User: The target is a CdiI immunity protein domain-containing protein from Cyanobacteriota.

Target sequence: MTAFLEAFWHGEGIGDGGDLEEALQAYVEVKPDDDDWPAACAAEGAEPRIERFASFEAYLDNEDALEVIPVSAQMIVDALAQRSA

Starting nanobody, numbered sequentially along the chain: QVQLVESGGGMVQPGGSLRLSCAASGFTFSRYMMAWVRRAPGKGPEWVSTISAYRGTTYYADSVKGRFTISRDNAKNTLYLQMNSLKPEDTALYYCARHNSGYGRLLDPGGAYWGQGTQVTVSS

Co-folded model of the target and the binder:
Amino acid sequence: MTAFLEAFWHGEGIGDGGDLEEALQAYVEVKPDDDDWPAACAAEGAEPRIERFASFEAYLDNEDALEVIPVSAQMIVDALAQRSA
Amino acid sequence: QVQLVESGGGMVQPGGSLRLSCAASGFTFSRYMMAWVRRAPGKGPEWVSTISAYRGTTYYADSVKGRFTISRDNAKNTLYLQMNSLKPEDTALYYCARHNSGYGRLLDPGGAYWGQGTQVTVSS
Repeated sequence: MTAFLEAFWHGEGIGDGGDLEEALQAYVEVKPDDDDWPAACAAEGAEPRIERFASFEAYLDNEDALEVIPVSAQMIVDALAQRSA
Repeated sequence: QVQLVESGGGMVQPGGSLRLSCAASGFTFSRYMMAWVRRAPGKGPEWVSTISAYRGTTYYADSVKGRFTISRDNAKNTLYLQMNSLKPEDTALYYCARHNSGYGRLLDPGGAYWGQGTQVTVSS
């Protein structure tokens, strides 16, 4: 089973992936050169989150996400470091 | 402006193969999930296959699993669909699609940018 994950920021989908590491790159790509971006992205009212679906078809059929994963500034920092390595 | 141009369609006999291409421009191709969607005569759109942006995770409709292979070449801004073991029921106009996250699901109105399509006809 191949999961599908969609990343949200300010209630809008901004990217996706087949696992958490891939979906987190959506946040990194918004401002890849801004050292303050992870904290700003995760601050007040933005509510970055990743929704995980059982499959792409579950997502396509508007089934509920199996899991809603709040995204922290640290998670974005780690994803940025991975991209830069 | 987002542009998606499909090519590679044609007529083949049952059991034949075709490879579709989609040339993308006007956006950063490597950032976006891409899909193939088909529309048979007189029918609504049917999702065929999807490939994710970063790791190229692939998804297939049950009707094409094992016969079709989606792939992408980010250096060439090109999406592909290799279609093997073609059947008459695969006859359709095939569209390349870029998902518009935040505007609904792939098949919803406004949920994707579409190309003009390339015709695939599987007939004896």

Advisor: All structures and binding outcomes discussed here are computed predictions rather than measurements.

User: What does H to L at position 99 of the binder do?

Advisor: Predicted affinity falls, so the starting design remains the parent sequence. H99, in CDR3, rests against target Y59 and hydrogen-bonds to it, whereas the leucine candidate cannot be placed reliably on the target. Leucine has neither a ring nor polar side-chain atoms, and either loss could matter.

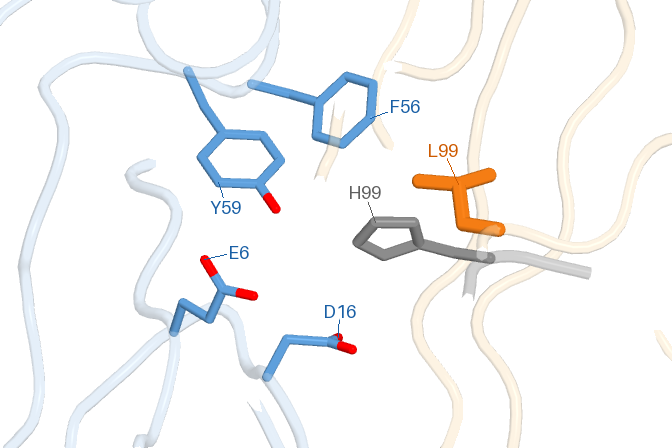
H to L at position 99 near target E6, D16, F56 and Y59, with the old side chain gray, the new one orange and target residues blue. Each close-up shows one of several predicted models, with close polar atoms joined by dashes; only those that persist from model to model count as bonds in the text.

User: And S to G at position 101?

Advisor: Predicted binding is essentially unchanged, and the swap is not kept. This CDR3 serine lies against target G13, while glycine only grazes target E6, G13 and Y59. Binder Y103 gains packing and a hydrogen bond with target E12, which may compensate.

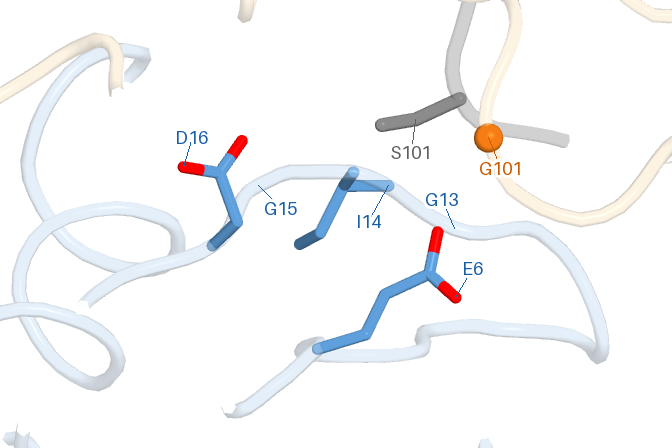
S to G at position 101, beside target E6 and G13 through D16.

User: What about Y to F at position 59?

Advisor: Predicted affinity stays about level, and the parent sequence stands. The binder's Y59, in CDR2, contacts target T2, F4 and F56 and hydrogen-bonds to the backbone of target A3. Phenylalanine keeps the packing without that bond, suggesting the hydroxyl is dispensable.

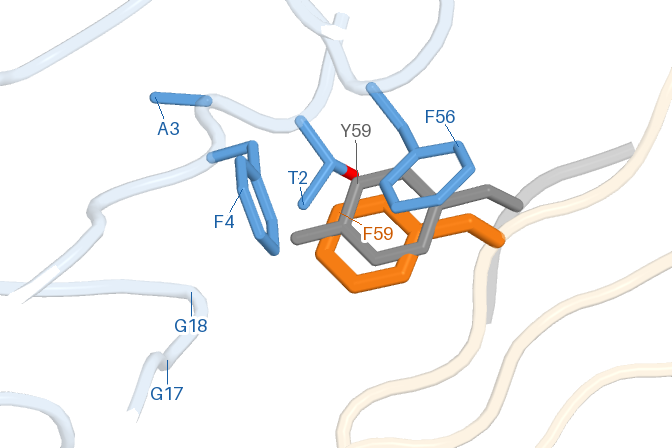
Y to F at position 59, with target T2, A3, F4 and F56.

User: How does G to R at position 102 fare?

Advisor: The swap is computed to be roughly neutral and is left out. Glycine in this CDR3 position just brushes target E6 and G13. Arginine reaches target E12 and forms a salt bridge, whose benefit may be offset by the cost of restraining a flexible side chain.

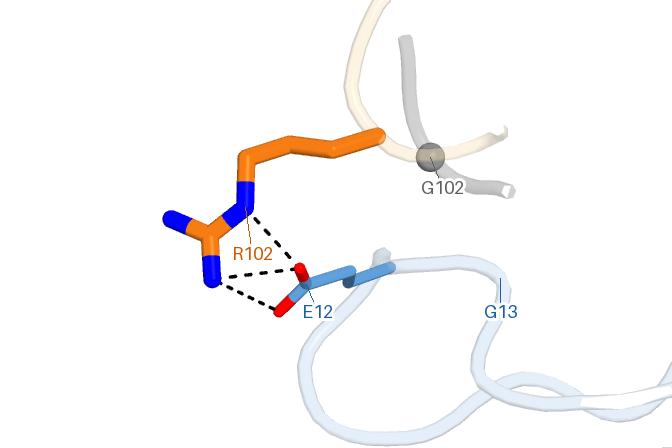
G to R at position 102, near target E12 and G13.

User: What happens with M to R at position 33?

Advisor: Predicted binding is weaker, so methionine stays. M33, in CDR1, nestles against target F4, D16 and F56, and with arginine no dependable complex emerges. Although arginine could pair with an aspartate, its charge probably sits poorly beside the phenylalanines.

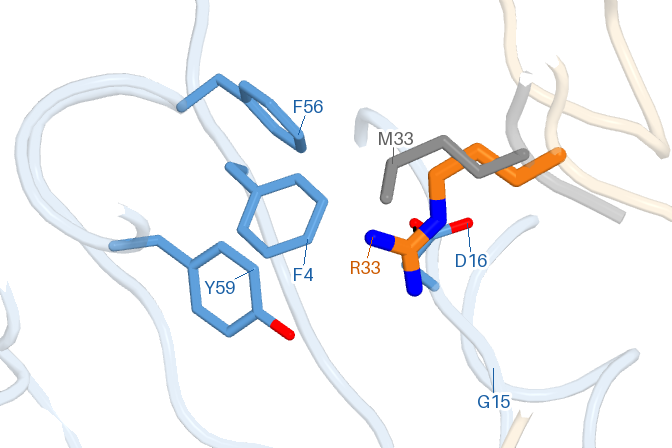
M to R at position 33, among target F4, D16, F56 and Y59.

User: And Y to V at position 59?

Advisor: This candidate has lower predicted affinity and is dropped. Its placement is uncertain, so no new contacts can be read. Since phenylalanine is tolerated here, short, branched valine likely fails to cover target T2, F4 and F56 as a ring does.

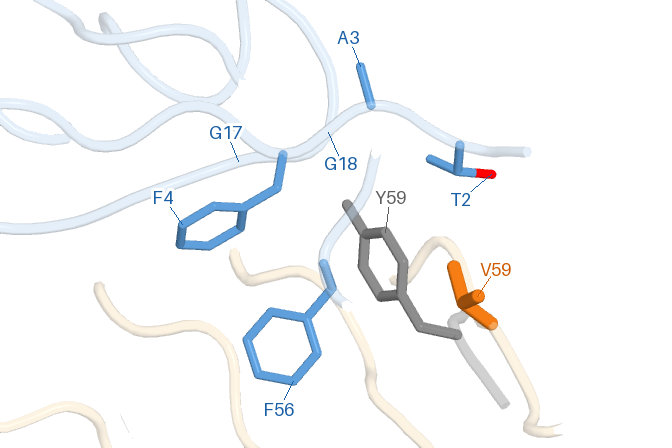
Y to V at position 59, with target T2, A3, F4 and F56.

User: What does T to N at position 57 do?

Advisor: Predicted binding is about the same, and the parent sequence is retained. T57, in CDR2, leans on target G18, while asparagine only skims target D16, G17 and E22. The binder shifts, and its M33 trades target F56 for target Y59. Binder S52 loses its hydrogen bond to target E22, and binder R55 its salt bridge with target E21, suggesting some leeway in these polar contacts.

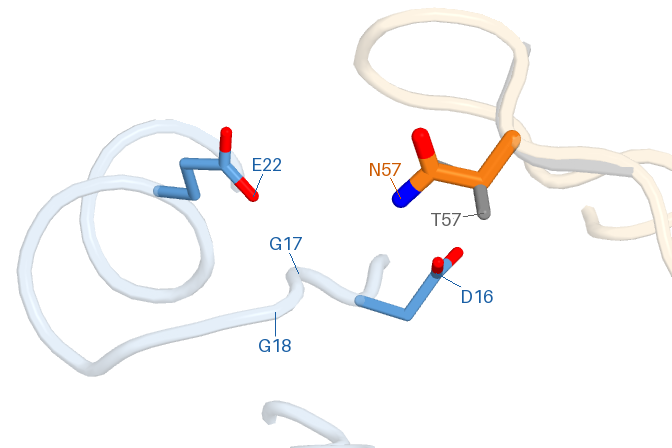
T to N at position 57 near target D16, G17, G18 and E22, with the old binder overlaid on the new pose.

User: How about M to D at position 33?

Advisor: The swap is computed to be unfavorable and is discarded. No trustworthy arrangement replaces methionine's contacts with target F4, D16 and F56. Aspartate might repel target D16, but both charges fare poorly here, so lost hydrophobic packing is the simpler inference.

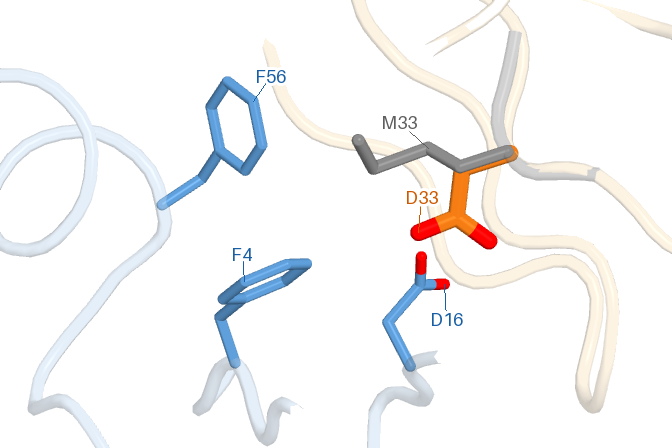
M to D at position 33, overlaid on the earlier pose beside target F4, D16 and F56.

User: And G to L at position 102?

Advisor: Predicted affinity hardly moves, so glycine remains. Leucine replaces glycine's faint contacts with packing against target E12, and binder S101 gains a hydrogen bond to the backbone of target G13. As with arginine, reaching target E12 seems to bring little.

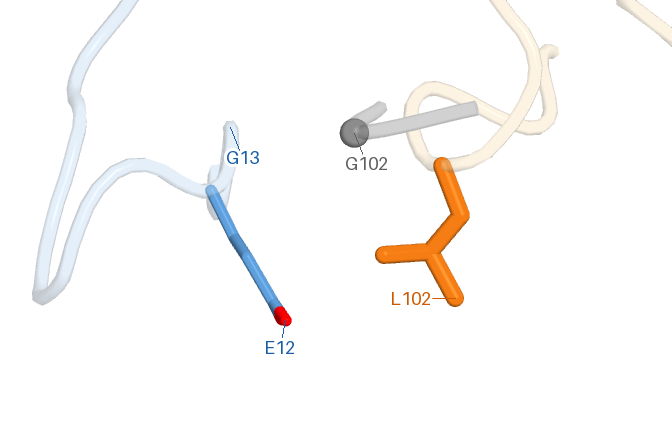
G to L at position 102, near target E12 and G13.

User: What comes of S to N at position 52?

Advisor: Predicted binding is reduced, and serine stays. S52, in CDR2, hydrogen-bonds to target E22, but the asparagine candidate finds no convincing fit. Asparagine can also donate hydrogen bonds, so its extra size may be the problem.

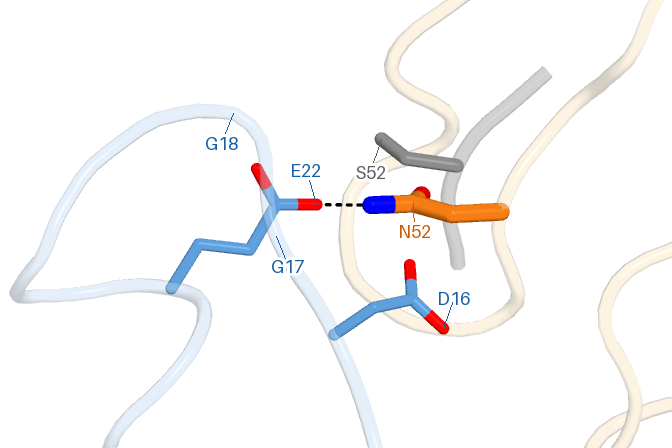
S to N at position 52, with target D16, G17, G18 and E22.

User: What about T to E at position 50?

Advisor: Predicted affinity falls, and the swap is rejected. T50, in CDR2, sits against target F56, and with glutamate the binding geometry is unresolved. A longer, negative side chain plausibly suits neither that ring nor nearby target D16.

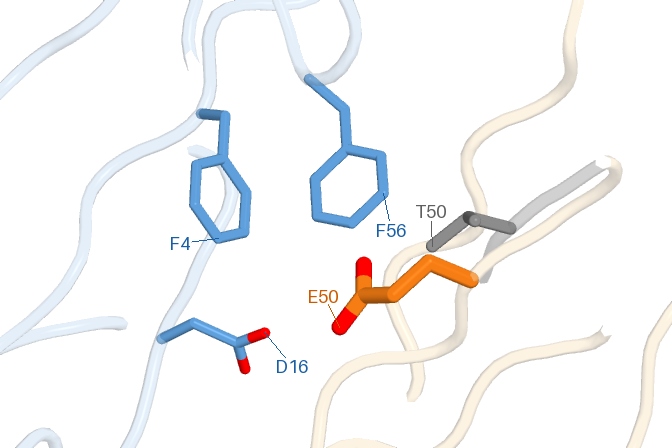
T to E at position 50, beside target F4, D16 and F56.

User: And S to K at position 52?

Advisor: Predicted binding is weaker, leaving the parent sequence as it is. Lysine could in principle replace serine's hydrogen bond to target E22 with a salt bridge, yet no reliable complex appears. Together with asparagine, this points to limited room.

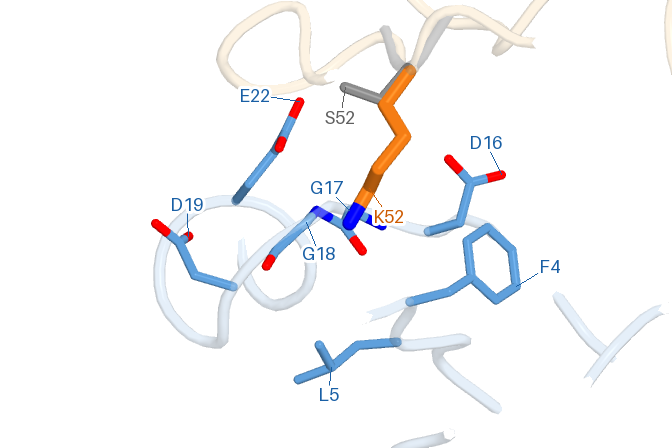
S to K at position 52, overlaid on the earlier pose near target F4, D16, D19 and E22.

User: How does T to D at position 57 fare?

Advisor: Predicted binding is nearly unchanged, and threonine is retained. Aspartate gives up the contact with target G18 and finds no lasting partner. The binder repositions: its M33 exchanges target D16 for target Y59, its W47 leaves target E57, and its S52 loses the bond to target E22. Binder R105 gains a hydrogen bond to the backbone of target E63, perhaps helping to balance the losses.

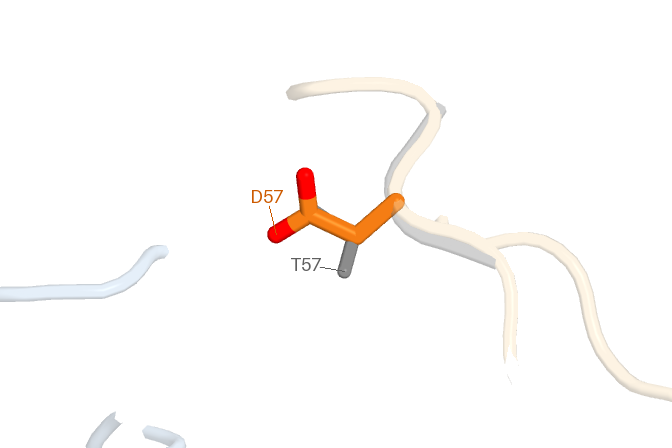
T to D at position 57, with the old binder overlaid on the new pose.

User: What does S to Y at position 101 do?

Advisor: Predicted affinity rises sharply, and this candidate becomes the parent sequence. Where serine meets only target G13, tyrosine lies along target G13, I14, G15 and D16 and hydrogen-bonds to D16. Glycines leave the backbone accessible, which likely suits a flat ring, while a hydroxyl is a natural partner for aspartate.

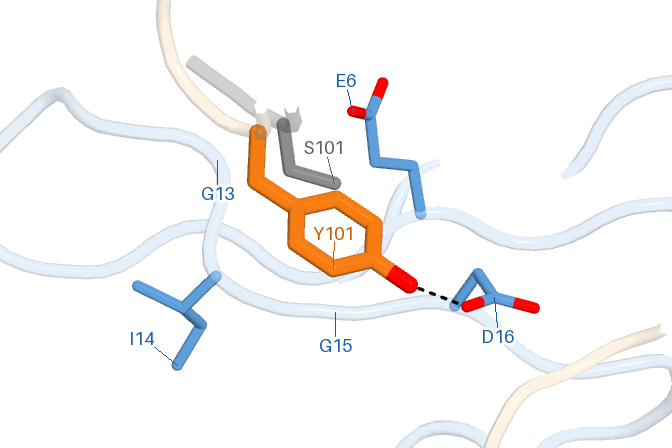
S to Y at position 101, beside target E6 and G13 through D16.

User: And G to R at position 104?

Advisor: Predicted binding is stronger, so R104 joins Y101 in the parent sequence. This CDR3 glycine scarcely reaches target Y59. Arginine lies against target F53, Y59 and N62 and hydrogen-bonds to the backbone of target E63, so its length and flat, hydrogen-donating tip probably suit this patch. Elsewhere, the backbone of binder A53 gains a hydrogen bond to target D16, and binder R105 stops packing against target N62.

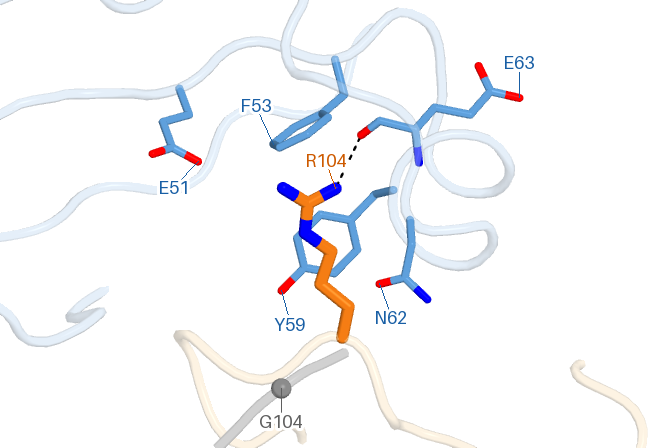
G to R at position 104 near target F53, Y59, N62 and E63, with the old binder overlaid on the new pose.

User: What about Y to L at position 103?

Advisor: Predicted binding is improved, and the swap is carried forward. Y103, in CDR3, makes a backbone hydrogen bond to target Y59, whereas leucine has no persistent target contact. Binder R104 gains a hydrogen bond to the backbone of target Y59, and binder R55 gains packing against target E21. The loop may settle differently, but leucine's own contacts do not explain the result.

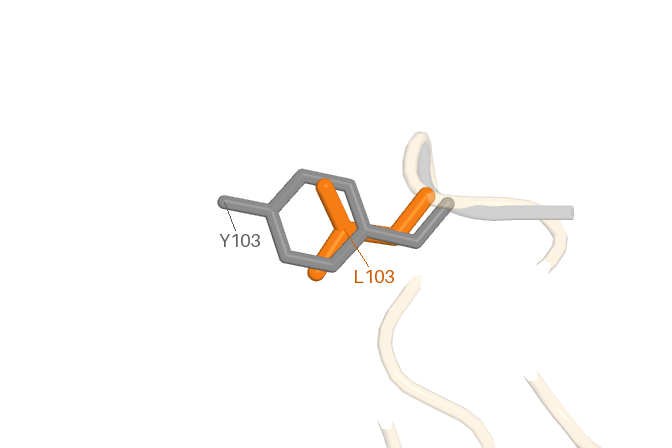
Y to L at position 103 of the binder.

User: Which design is best overall?

Advisor: It combines S to Y at position 101, Y to L at position 103 and G to R at position 104. Its predicted affinity is far higher than the starting design's, though confidence in the modelled interface is moderate.

Final sequence: QVQLVESGGGMVQPGGSLRLSCAASGFTFSRYMMAWVRRAPGKGPEWVSTISAYRGTTYYADSVKGRFTISRDNAKNTLYLQMNSLKPEDTALYYCARHNYGLRRLLDPGGAYWGQGTQVTVSS

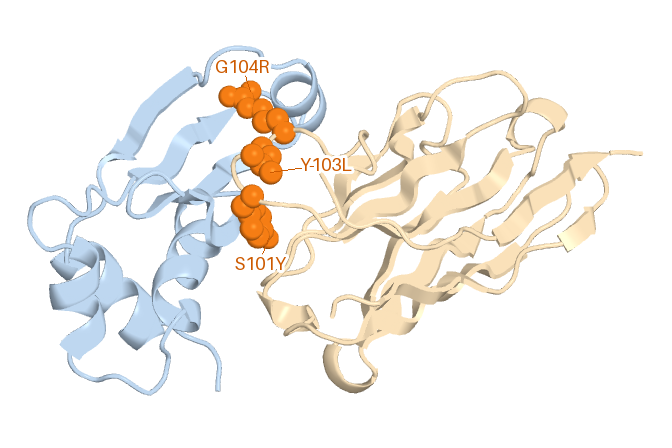
The whole final complex, with the target pale blue, the binder pale orange and side chains that differ from the start as orange spheres.

User: What does this target want from a binder?

Advisor: The predictions favor an uncharged core over target F4, F56 and L60, supplied by binder M33, W47, T50, Y59 and L106. Binder position 59 appears to need an aromatic ring, and histidine is preferred to leucine at 99, facing target Y59. On the acidic side, a small serine at binder position 52 meets target E22, while binder R55 pairs with target E21.

The predicted gains come from CDR3: tyrosine at 101 along target G13 through D16, arginine at 104 against target F53, Y59 and N62, and leucine at 103, which probably acts indirectly. The swaps at binder positions 57 and 102 make little difference. The predictions argue against charge at 33, glutamate at 50, larger side chains at 52 and loss of the ring at 59.